# Interface chemistry of a nanobody against a predicted actinomycete thioesterase

The starting design was a 113-residue nanobody, modelled with all three of its complementarity-determining regions (CDRs) against a predicted thioesterase from Actinomycetes. All structures and binding effects described here were evaluated by computation, and none was measured.

Target sequence: MSGEIAVVSNERRITVSPEDSASRWGNPGVEVLSTPAILGHVERLCADLLQPQLAPSEMTVGVRVVMNHRAPARIGEVVVIQATAAGDVSQPQFDFAVKSVDGSVLCDGVHQRAVVDADRFRARISG

Starting nanobody: QVQLVESGGGLVQPGRSLRLSCAASGYSISYLRGAWYRQAPGKQRELVASISLSGSTDYADSVKGRFTISRDNGKNTVYLQMNSLKPEDTAVYYCNVNNGAYWGQGTQVTVSS

Modelled complex:
Amino acid sequence: MSGEIAVVSNERRITVSPEDSASRWGNPGVEVLSTPAILGHVERLCADLLQPQLAPSEMTVGVRVVMNHRAPARIGEVVVIQATAAGDVSQPQFDFAVKSVDGSVLCDGVHQRAVVDADRFRARISG
Amino acid sequence: QVQLVESGGGLVQPGRSLRLSCAASGYSISYLRGAWYRQAPGKQRELVASISLSGSTDYADSVKGRFTISRDNGKNTVYLQMNSLKPEDTAVYYCNVNNGAYWGQGTQVTVSS
């Protein structure tokens, strides 16, 4: 039964912007890609990868992240954000990495999302 | 590259049942939406049933209560159980995964007395 089979994956190239900077998080003068910004980019990549595979009434929300932030990237630097499906589809999970263009790993980790009914979820949080 | 192979079609009498299978190779379908479409002669291809990666299903009104879509991720396969078949169900049935990106060759279902 076992043969090599491709799995869902994607990548996204971004240029680090001032909006991504650690200086936005109480770190004056630290003009590098922040840990929160990495999480934001990873979440968007994973959510965008899943959305076409959901029912129209469904969305995903982030529920878990493990992140190793290993090295900085300066504003203006290009980085590649990669995500590969892993684990049980009942709890969609991704192995992710953020790399410099030369292939150096800047950040890696695991991100899990949950599928929810969008209207039901919005009603729950507004009540 | 993804290959989808439909099977299980045939000629059956009204009121009988068929089960269609769509076996995928080259790519795991476990994180992908699956669907069955059908096309009758002279008509546009129409969605019959779909199943999301979470297992949420949706059906065309004309088949609700009679057809059931399912998947077996361990076998990398999507199924369509078609019960209480009617002559109007006669069509070529096509498997689709990844929301329109990959299609099978189609399998003919003919419901006739």

Residues are numbered sequentially along each chain, not by an antibody scheme. In CDR1, Tyr27 and Ser28 lay along target Ala6 to Val8, while Tyr31 reached toward the target segment from Ala85 to Gln93. In CDR2, Leu53 rested on target Gln53, Leu54 and Val89, and Ser52 and Ser54 hydrogen-bonded to target Glu58. Binder Leu32, Arg33 and Asn98, the last from CDR3, gathered around target Gln53.

Each step made one or more replacements in the template, the best design up to that point.

## CDR2 and the CDR1 tyrosines

Step 1 introduced S54N at a serine that hydrogen-bonded to target Glu58. The replacement was predicted to destabilize binding. No reliable pose emerged, so poor accommodation of the larger amide was only a possible explanation.

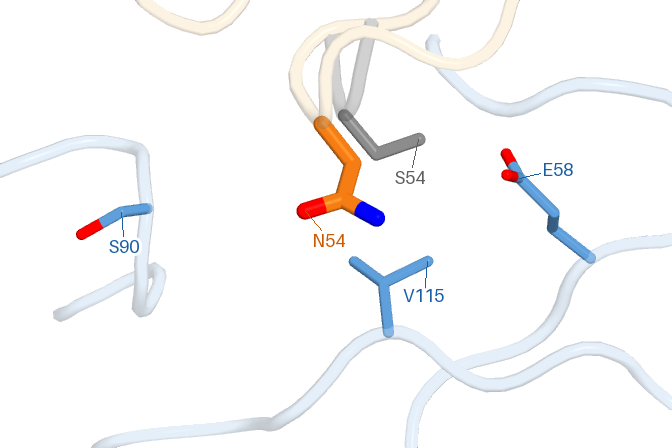
S54N near target Glu58, Ser90 and Val115, with the old side chain gray, the new one orange and target residues blue, as in all close-ups. The close-ups each come from a single predicted structure, whose polar contacts are dashed; the discussion ignores those that don't recur across predictions.

Step 2 combined Y31F and L53W. Binder Tyr31 had packed against target Val8, Leu50, Ala85, Val89 and Pro92 and bonded to the backbone of Ala86 and Gln93; binder Leu53 had touched target Gln53, Leu54 and Val89. Predicted affinity declined sharply, and the variant could not be placed with confidence. The missing hydroxyl, the bulky indole or both could have been responsible.

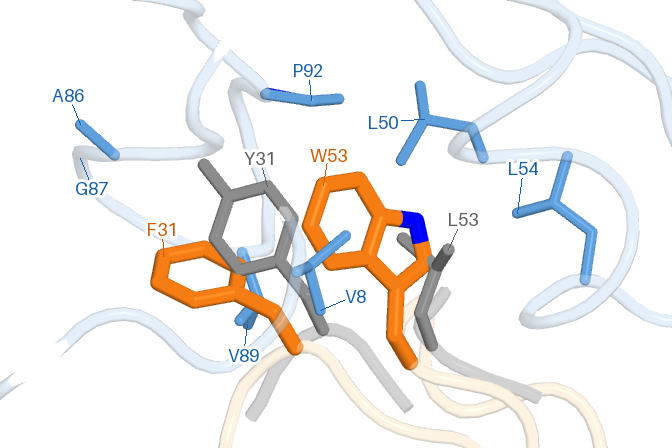
Y31F and L53W among target Val8, Leu50, Leu54, Val89 and Pro92.

Step 3 made L53P, at a leucine whose backbone hydrogen-bonded to that of target Gln53. The variant was dropped, being expected to bind far worse. Its pose was uncertain, but proline lacks an amide hydrogen and restricts the main chain, either of which might have disrupted that bond.

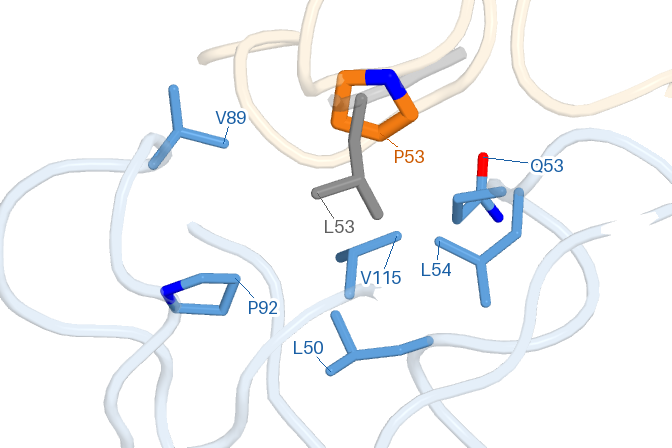
L53P laid onto the earlier design's pose, near target Leu50, Gln53, Leu54 and Val89.

Step 4 paired Y27I, at a ring lying along target Ala6 to Val8, with L53F, at the leucine touching target Gln53, Leu54 and Val89. The pair was computed to stabilize binding and entered the template. Binder Ile27 touched only target Ala6, whereas Phe53 kept the backbone bond and newly reached target Leu50, Pro92 and Val115. Binder Tyr31 shifted a bond from target Gln93 to Gly87. Better filling of a hydrophobic patch plausibly outweighed packing lost elsewhere, although neither replacement was tested alone.

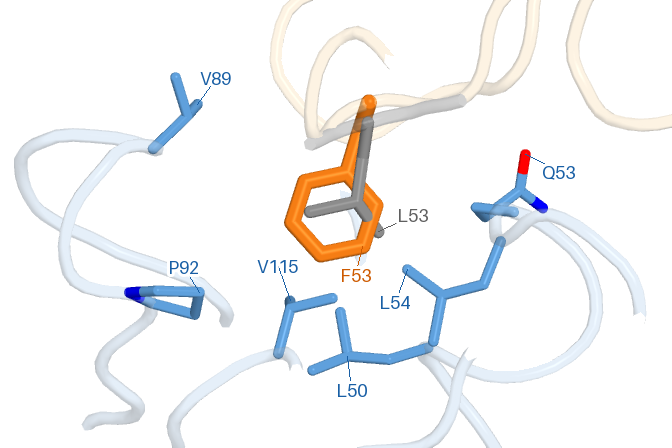
L53F among target Leu50, Gln53, Leu54, Val89, Pro92 and Val115.

## CDR1 and the target loops

Step 5 introduced G26Q, L32F and D58E. Binder Gly26 had only grazed target Ile5 and Ala6, Leu32 had brushed target Val8 and Gln53, and Asp58 had no stable partner. Predicted affinity improved, and all three were carried forward. Binder Gln26 formed a main-chain bond with target Ala6, Phe32 covered target Val7 and Val8, and binder Glu58 just reached target Pro56. Binder Tyr31 and Asn99 also gained bonds to the backbones of target Asp88 and Pro52, respectively. CDR1 appeared better seated, but the credit could not be divided.

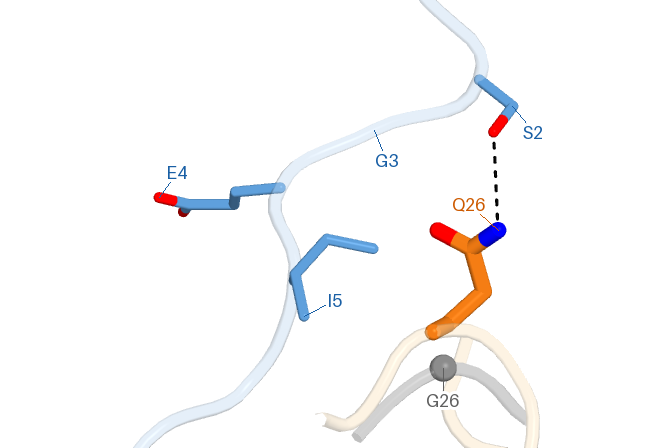
G26Q beside target Ser2, Gly3, Glu4 and Ile5.

Step 6 combined F32W, S54N and Y102F. The phenylalanine had covered target Val7 and Val8, the serine had met target Glu58 and Val115, and the tyrosine had skimmed target Ala6. The variant was discarded as a far weaker predicted binder. It gave no dependable pose, and because S54N had already been unfavorable alone, the tryptophan's share remained unclear.

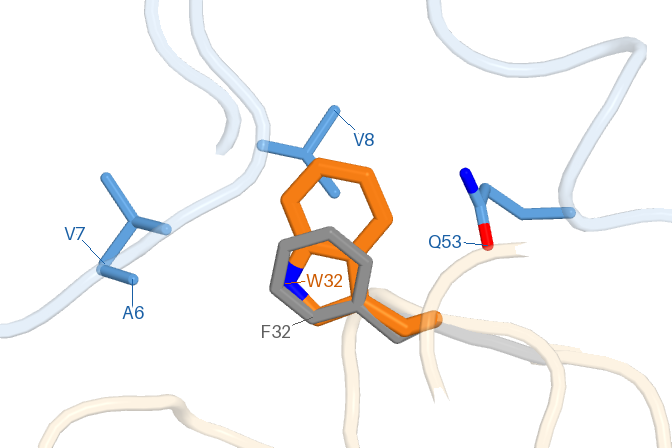
F32W laid onto the earlier design's pose, near target Ala6, Val7, Val8 and Gln53.

Step 7 made Q26V, Y31L and E58F. The glutamine had bonded to target Ala6, the tyrosine had bonded to the backbone of target Ala86, Gly87 and Asp88, and the glutamate had lightly touched target Pro56. The modelled effect on binding was strongly destabilizing, with no trustworthy pose. Leucine cannot supply the tyrosine's side-chain hydrogen bonds, making it a likely contributor.

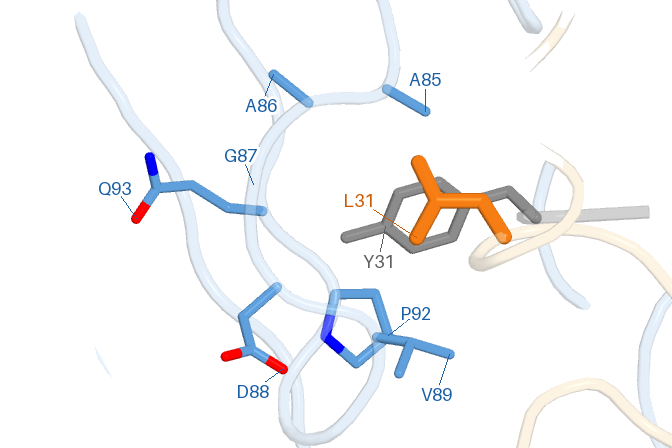
Y31L beside target Ala85 to Val89, Pro92 and Gln93.

Step 8 introduced S28L, R33L and S56D. Binder Ser28 had paired with the backbone of target Ala6, Arg33 had packed against and bonded to target Gln53, and Ser56 had grazed target Ala55 and Glu58. Computed affinity fell steeply. No credible pose was available to explain this, though the aspartate might have been repelled by target Glu58.

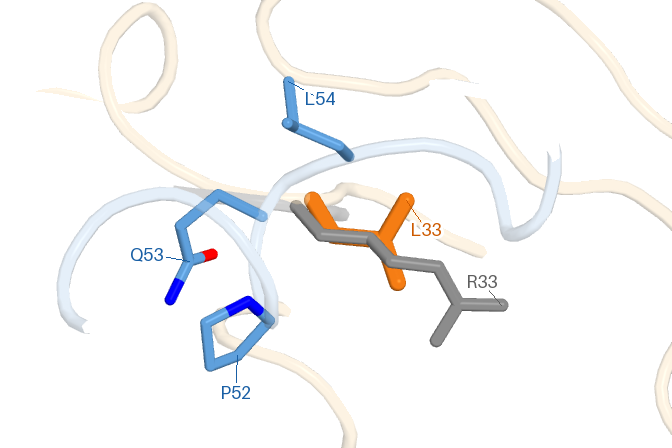
R33L beside target Pro52, Gln53 and Leu54.

Step 9 made Y31R alone, at the ring lying between target Val8, Pro92 and the Ala85 to Val89 segment. The variant was predicted to bind far worse and was dropped. Although its pose was unresolved, the result suggested that a flexible, charged hydrogen-bond donor could not substitute for a flat ring tipped with a hydroxyl in these largely nonpolar surroundings.

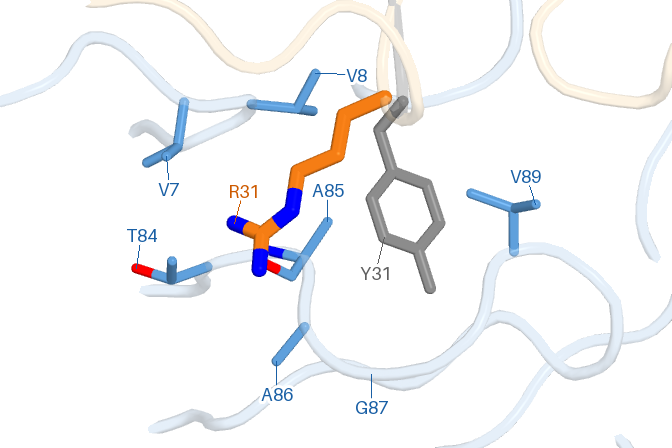
Y31R laid onto the earlier design's pose, near target Val8, Ala85, Ala86, Gly87 and Val89.

Step 10 introduced S28N, where the serine's backbone bonded to that of target Ala6. The computed verdict was roughly neutral for binding, and the template kept serine. Asparagine preserved the bond, consistent with a contact that depended on the main chain.

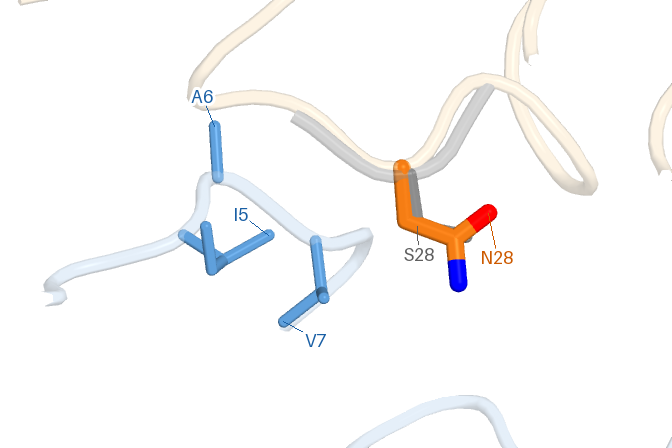
S28N beside target Ile5, Ala6 and Val7.

Step 11 paired F32I, at the ring on target Val7 and Val8, with S56D, at the serine skimming target Ala55 and Glu58. Predicted affinity declined markedly. The isoleucine retained only Val8, the aspartate brought negative charge close to target Glu58, and binder Ser28 and Asn99 lost their hydrogen bonds. Reduced packing and charge repulsion were both plausible causes.

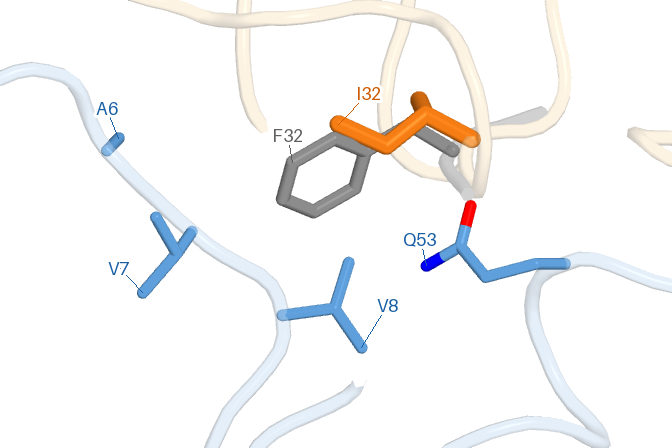
F32I near target Ala6, Val7, Val8 and Gln53.

## Around target Pro52, Gln53 and Val8

Step 12 made N98V and N99S, at asparagines bonded to target Gln53 and the backbone of target Pro52, respectively. The variant was set aside, with weaker binding expected. Both new residues made only glancing contact. Valine cannot hydrogen-bond through its side chain and serine may have been too short, but this step did not show which change mattered.

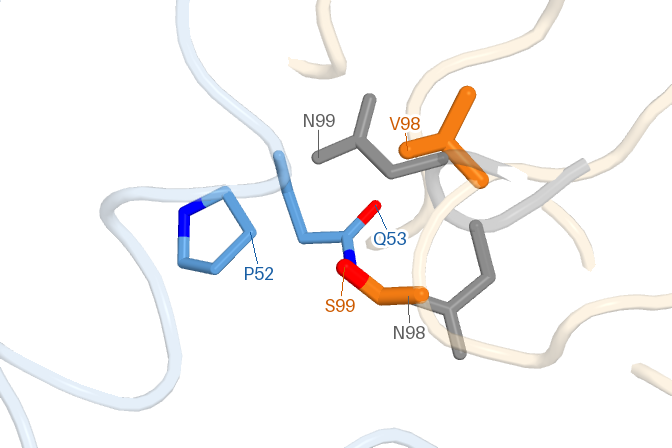
N98V and N99S beside target Pro52 and Gln53.

Step 13 introduced F32M, at the ring covering target Val7 and Val8. It was predicted to be about neutral for binding, and phenylalanine stayed. Methionine touched both valines, although binder Asn99 lost its bond to target Pro52. Hydrophobic reach thus seemed more important here than aromaticity.

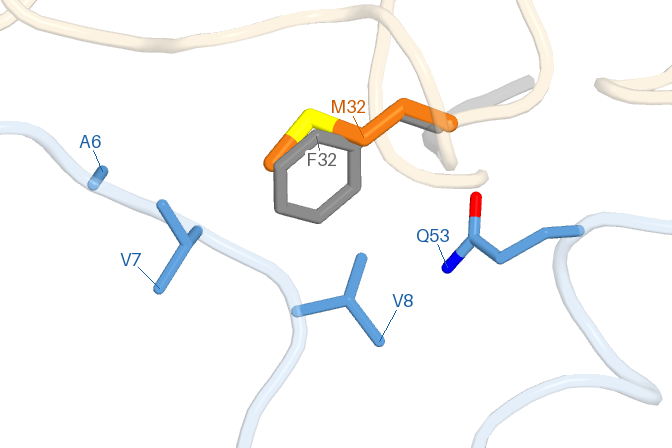
F32M near target Ala6, Val7, Val8 and Gln53.

Step 14 combined Y31R, S54T and S56T. Binder Tyr31 had bonded to target Ala86 through Asp88, Ser54 had contacted target Glu58 and Val115, and Ser56 had brushed target Ala55 and Glu58. Modelled affinity dropped sharply, and no reliable pose was found. Y31R alone had produced a large loss, so little could be inferred about the threonines.

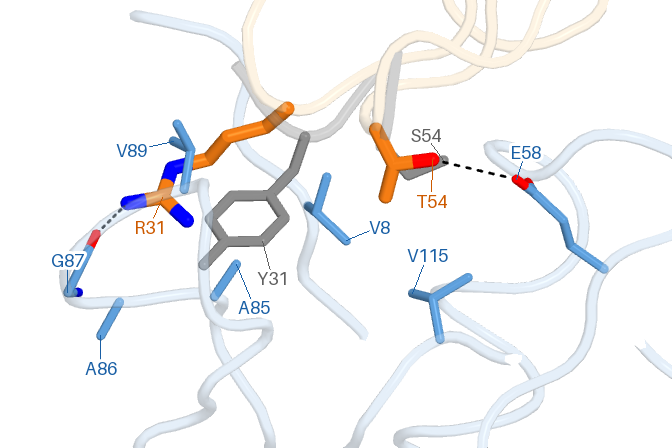
Y31R and S54T with target Val8, Glu58, Ala86, Val89 and Val115.

Step 15 made Q26G, Y31L and F32L, at residues that had engaged target Ala6, the segment around Gly87, and Val7 and Val8, respectively. The variant was rejected as a weaker predicted binder. Glycine kept the main-chain bond to Ala6, but binder Leu31 touched only target Pro92, and binder Leu32 exchanged target Val7 for Gln53. The bonds from binder Ser28 and Asn99 also disappeared. Loss of the tyrosine's network probably contributed, though it was not isolated.

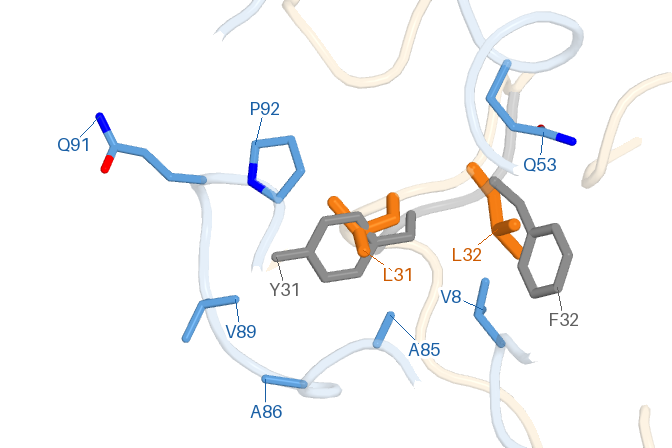
Y31L and F32L among target Val8, Gln53, Ala85, Val89 and Pro92.

Step 16 introduced N98G, at the asparagine hydrogen-bonded to target Gln53. The replacement was predicted to stabilize binding and joined the template. Glycine scarcely touched Gln53, so the contacts did not explain the gain. It may have eased the conformation of CDR3 in a way that the branched valine of step 12 could not.

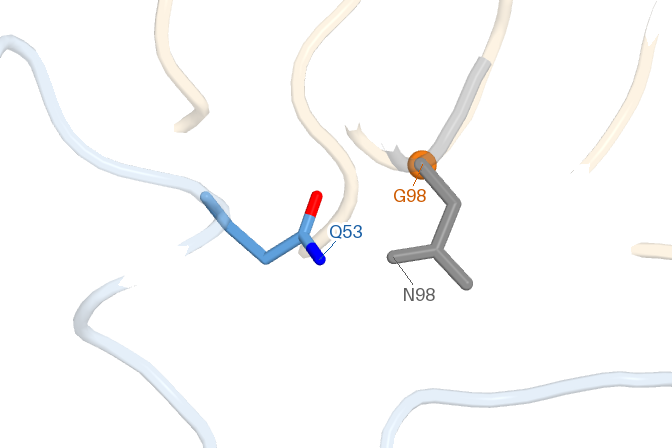
N98G beside target Gln53.

## The CDR1 and CDR2 flanks

Step 17 paired I27Y and E58D, restoring the starting residues at positions that now packed against target Ala6 and Pro56. Predicted affinity declined steeply. The tyrosine lay against target Ile5, binder Gln26 and Ser28 lost their backbone bonds to target Ala6, and the shorter aspartate made no lasting contact. Despite some new packing by binder Tyr31 and Phe32, the ring may have pushed CDR1 out of alignment, though the two replacements were not separated.

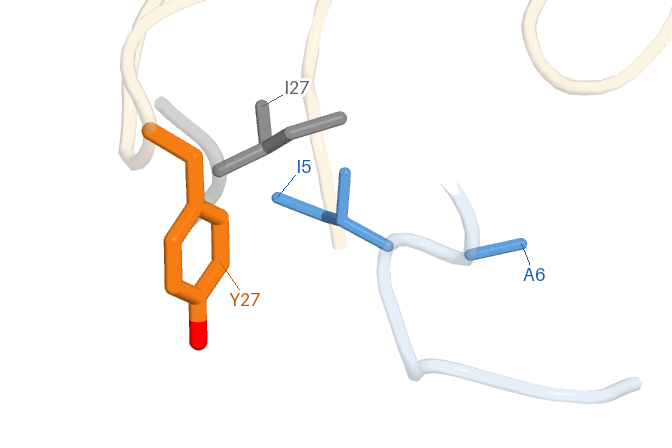
I27Y beside target Ile5 and Ala6.

Step 18 combined S54P, at the serine contacting target Glu58 and Val115, with Y102F, at the tyrosine grazing target Ala6. The variant brought no clear gain or loss in predicted binding, and the template was unchanged. Proline packed against target Leu54, Glu58 and Val115, while the phenylalanine remained peripheral. Binder Ser56 gained a bond to target Glu58 and binder Ser52 met target Ala55, perhaps compensating for the lost hydroxyl.

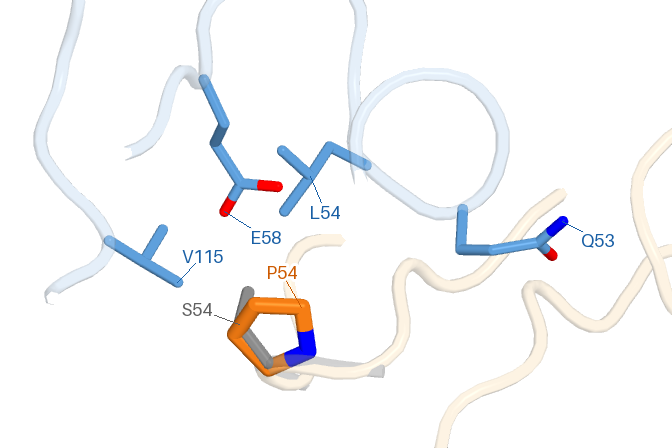
S54P among target Gln53, Leu54, Glu58 and Val115.

## The interface as a whole

The best design was the template from step 16, which carried G26Q, Y27I, L32F, L53F, D58E and N98G. It was predicted to bind far better than the starting nanobody, through a confidently modelled interface.

Final nanobody: QVQLVESGGGLVQPGRSLRLSCAASQISISYFRGAWYRQAPGKQRELVASISFSGSTEYADSVKGRFTISRDNGKNTVYLQMNSLKPEDTAVYYCNVGNGAYWGQGTQVTVSS

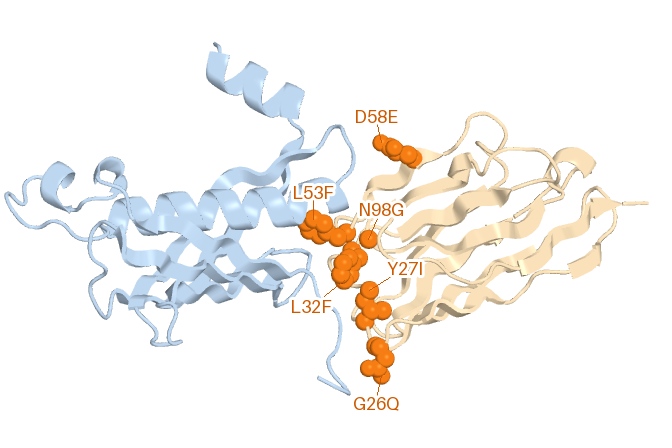
The whole final complex, with the target pale blue, the binder pale orange and side chains that differ from the start as orange spheres.

The predictions favored an interface built on binder Tyr31 and Phe53. Tyr31 combined ring packing with hydrogen bonds to the backbone of target Ala86 to Asp88, and every variant lacking it fared worse. Phe53 covered target Leu50, Leu54, Val89, Pro92 and Val115 while keeping its backbone bond to target Gln53.

Around these, the predictions favored phenylalanine or methionine at binder position 32, spanning target Val7 and Val8, and main-chain bonds from positions 26 and 28 to target Ala6, with isoleucine between them. Binder position 54 suited a compact residue, serine or apparently proline, with a nearby hydroxyl available to target Glu58. In CDR3, glycine was preferred at position 98, beside an Asn99 that bonded to target Pro52.

The clearest residues to avoid in the binder, each predicted to weaken binding on its own, were Arg31, Pro53 and Asn54. Tryptophan at 32 or 53, tyrosine at 27 and aspartate at 56, close to target Glu58, were also disfavored, but only on the evidence of combined replacements.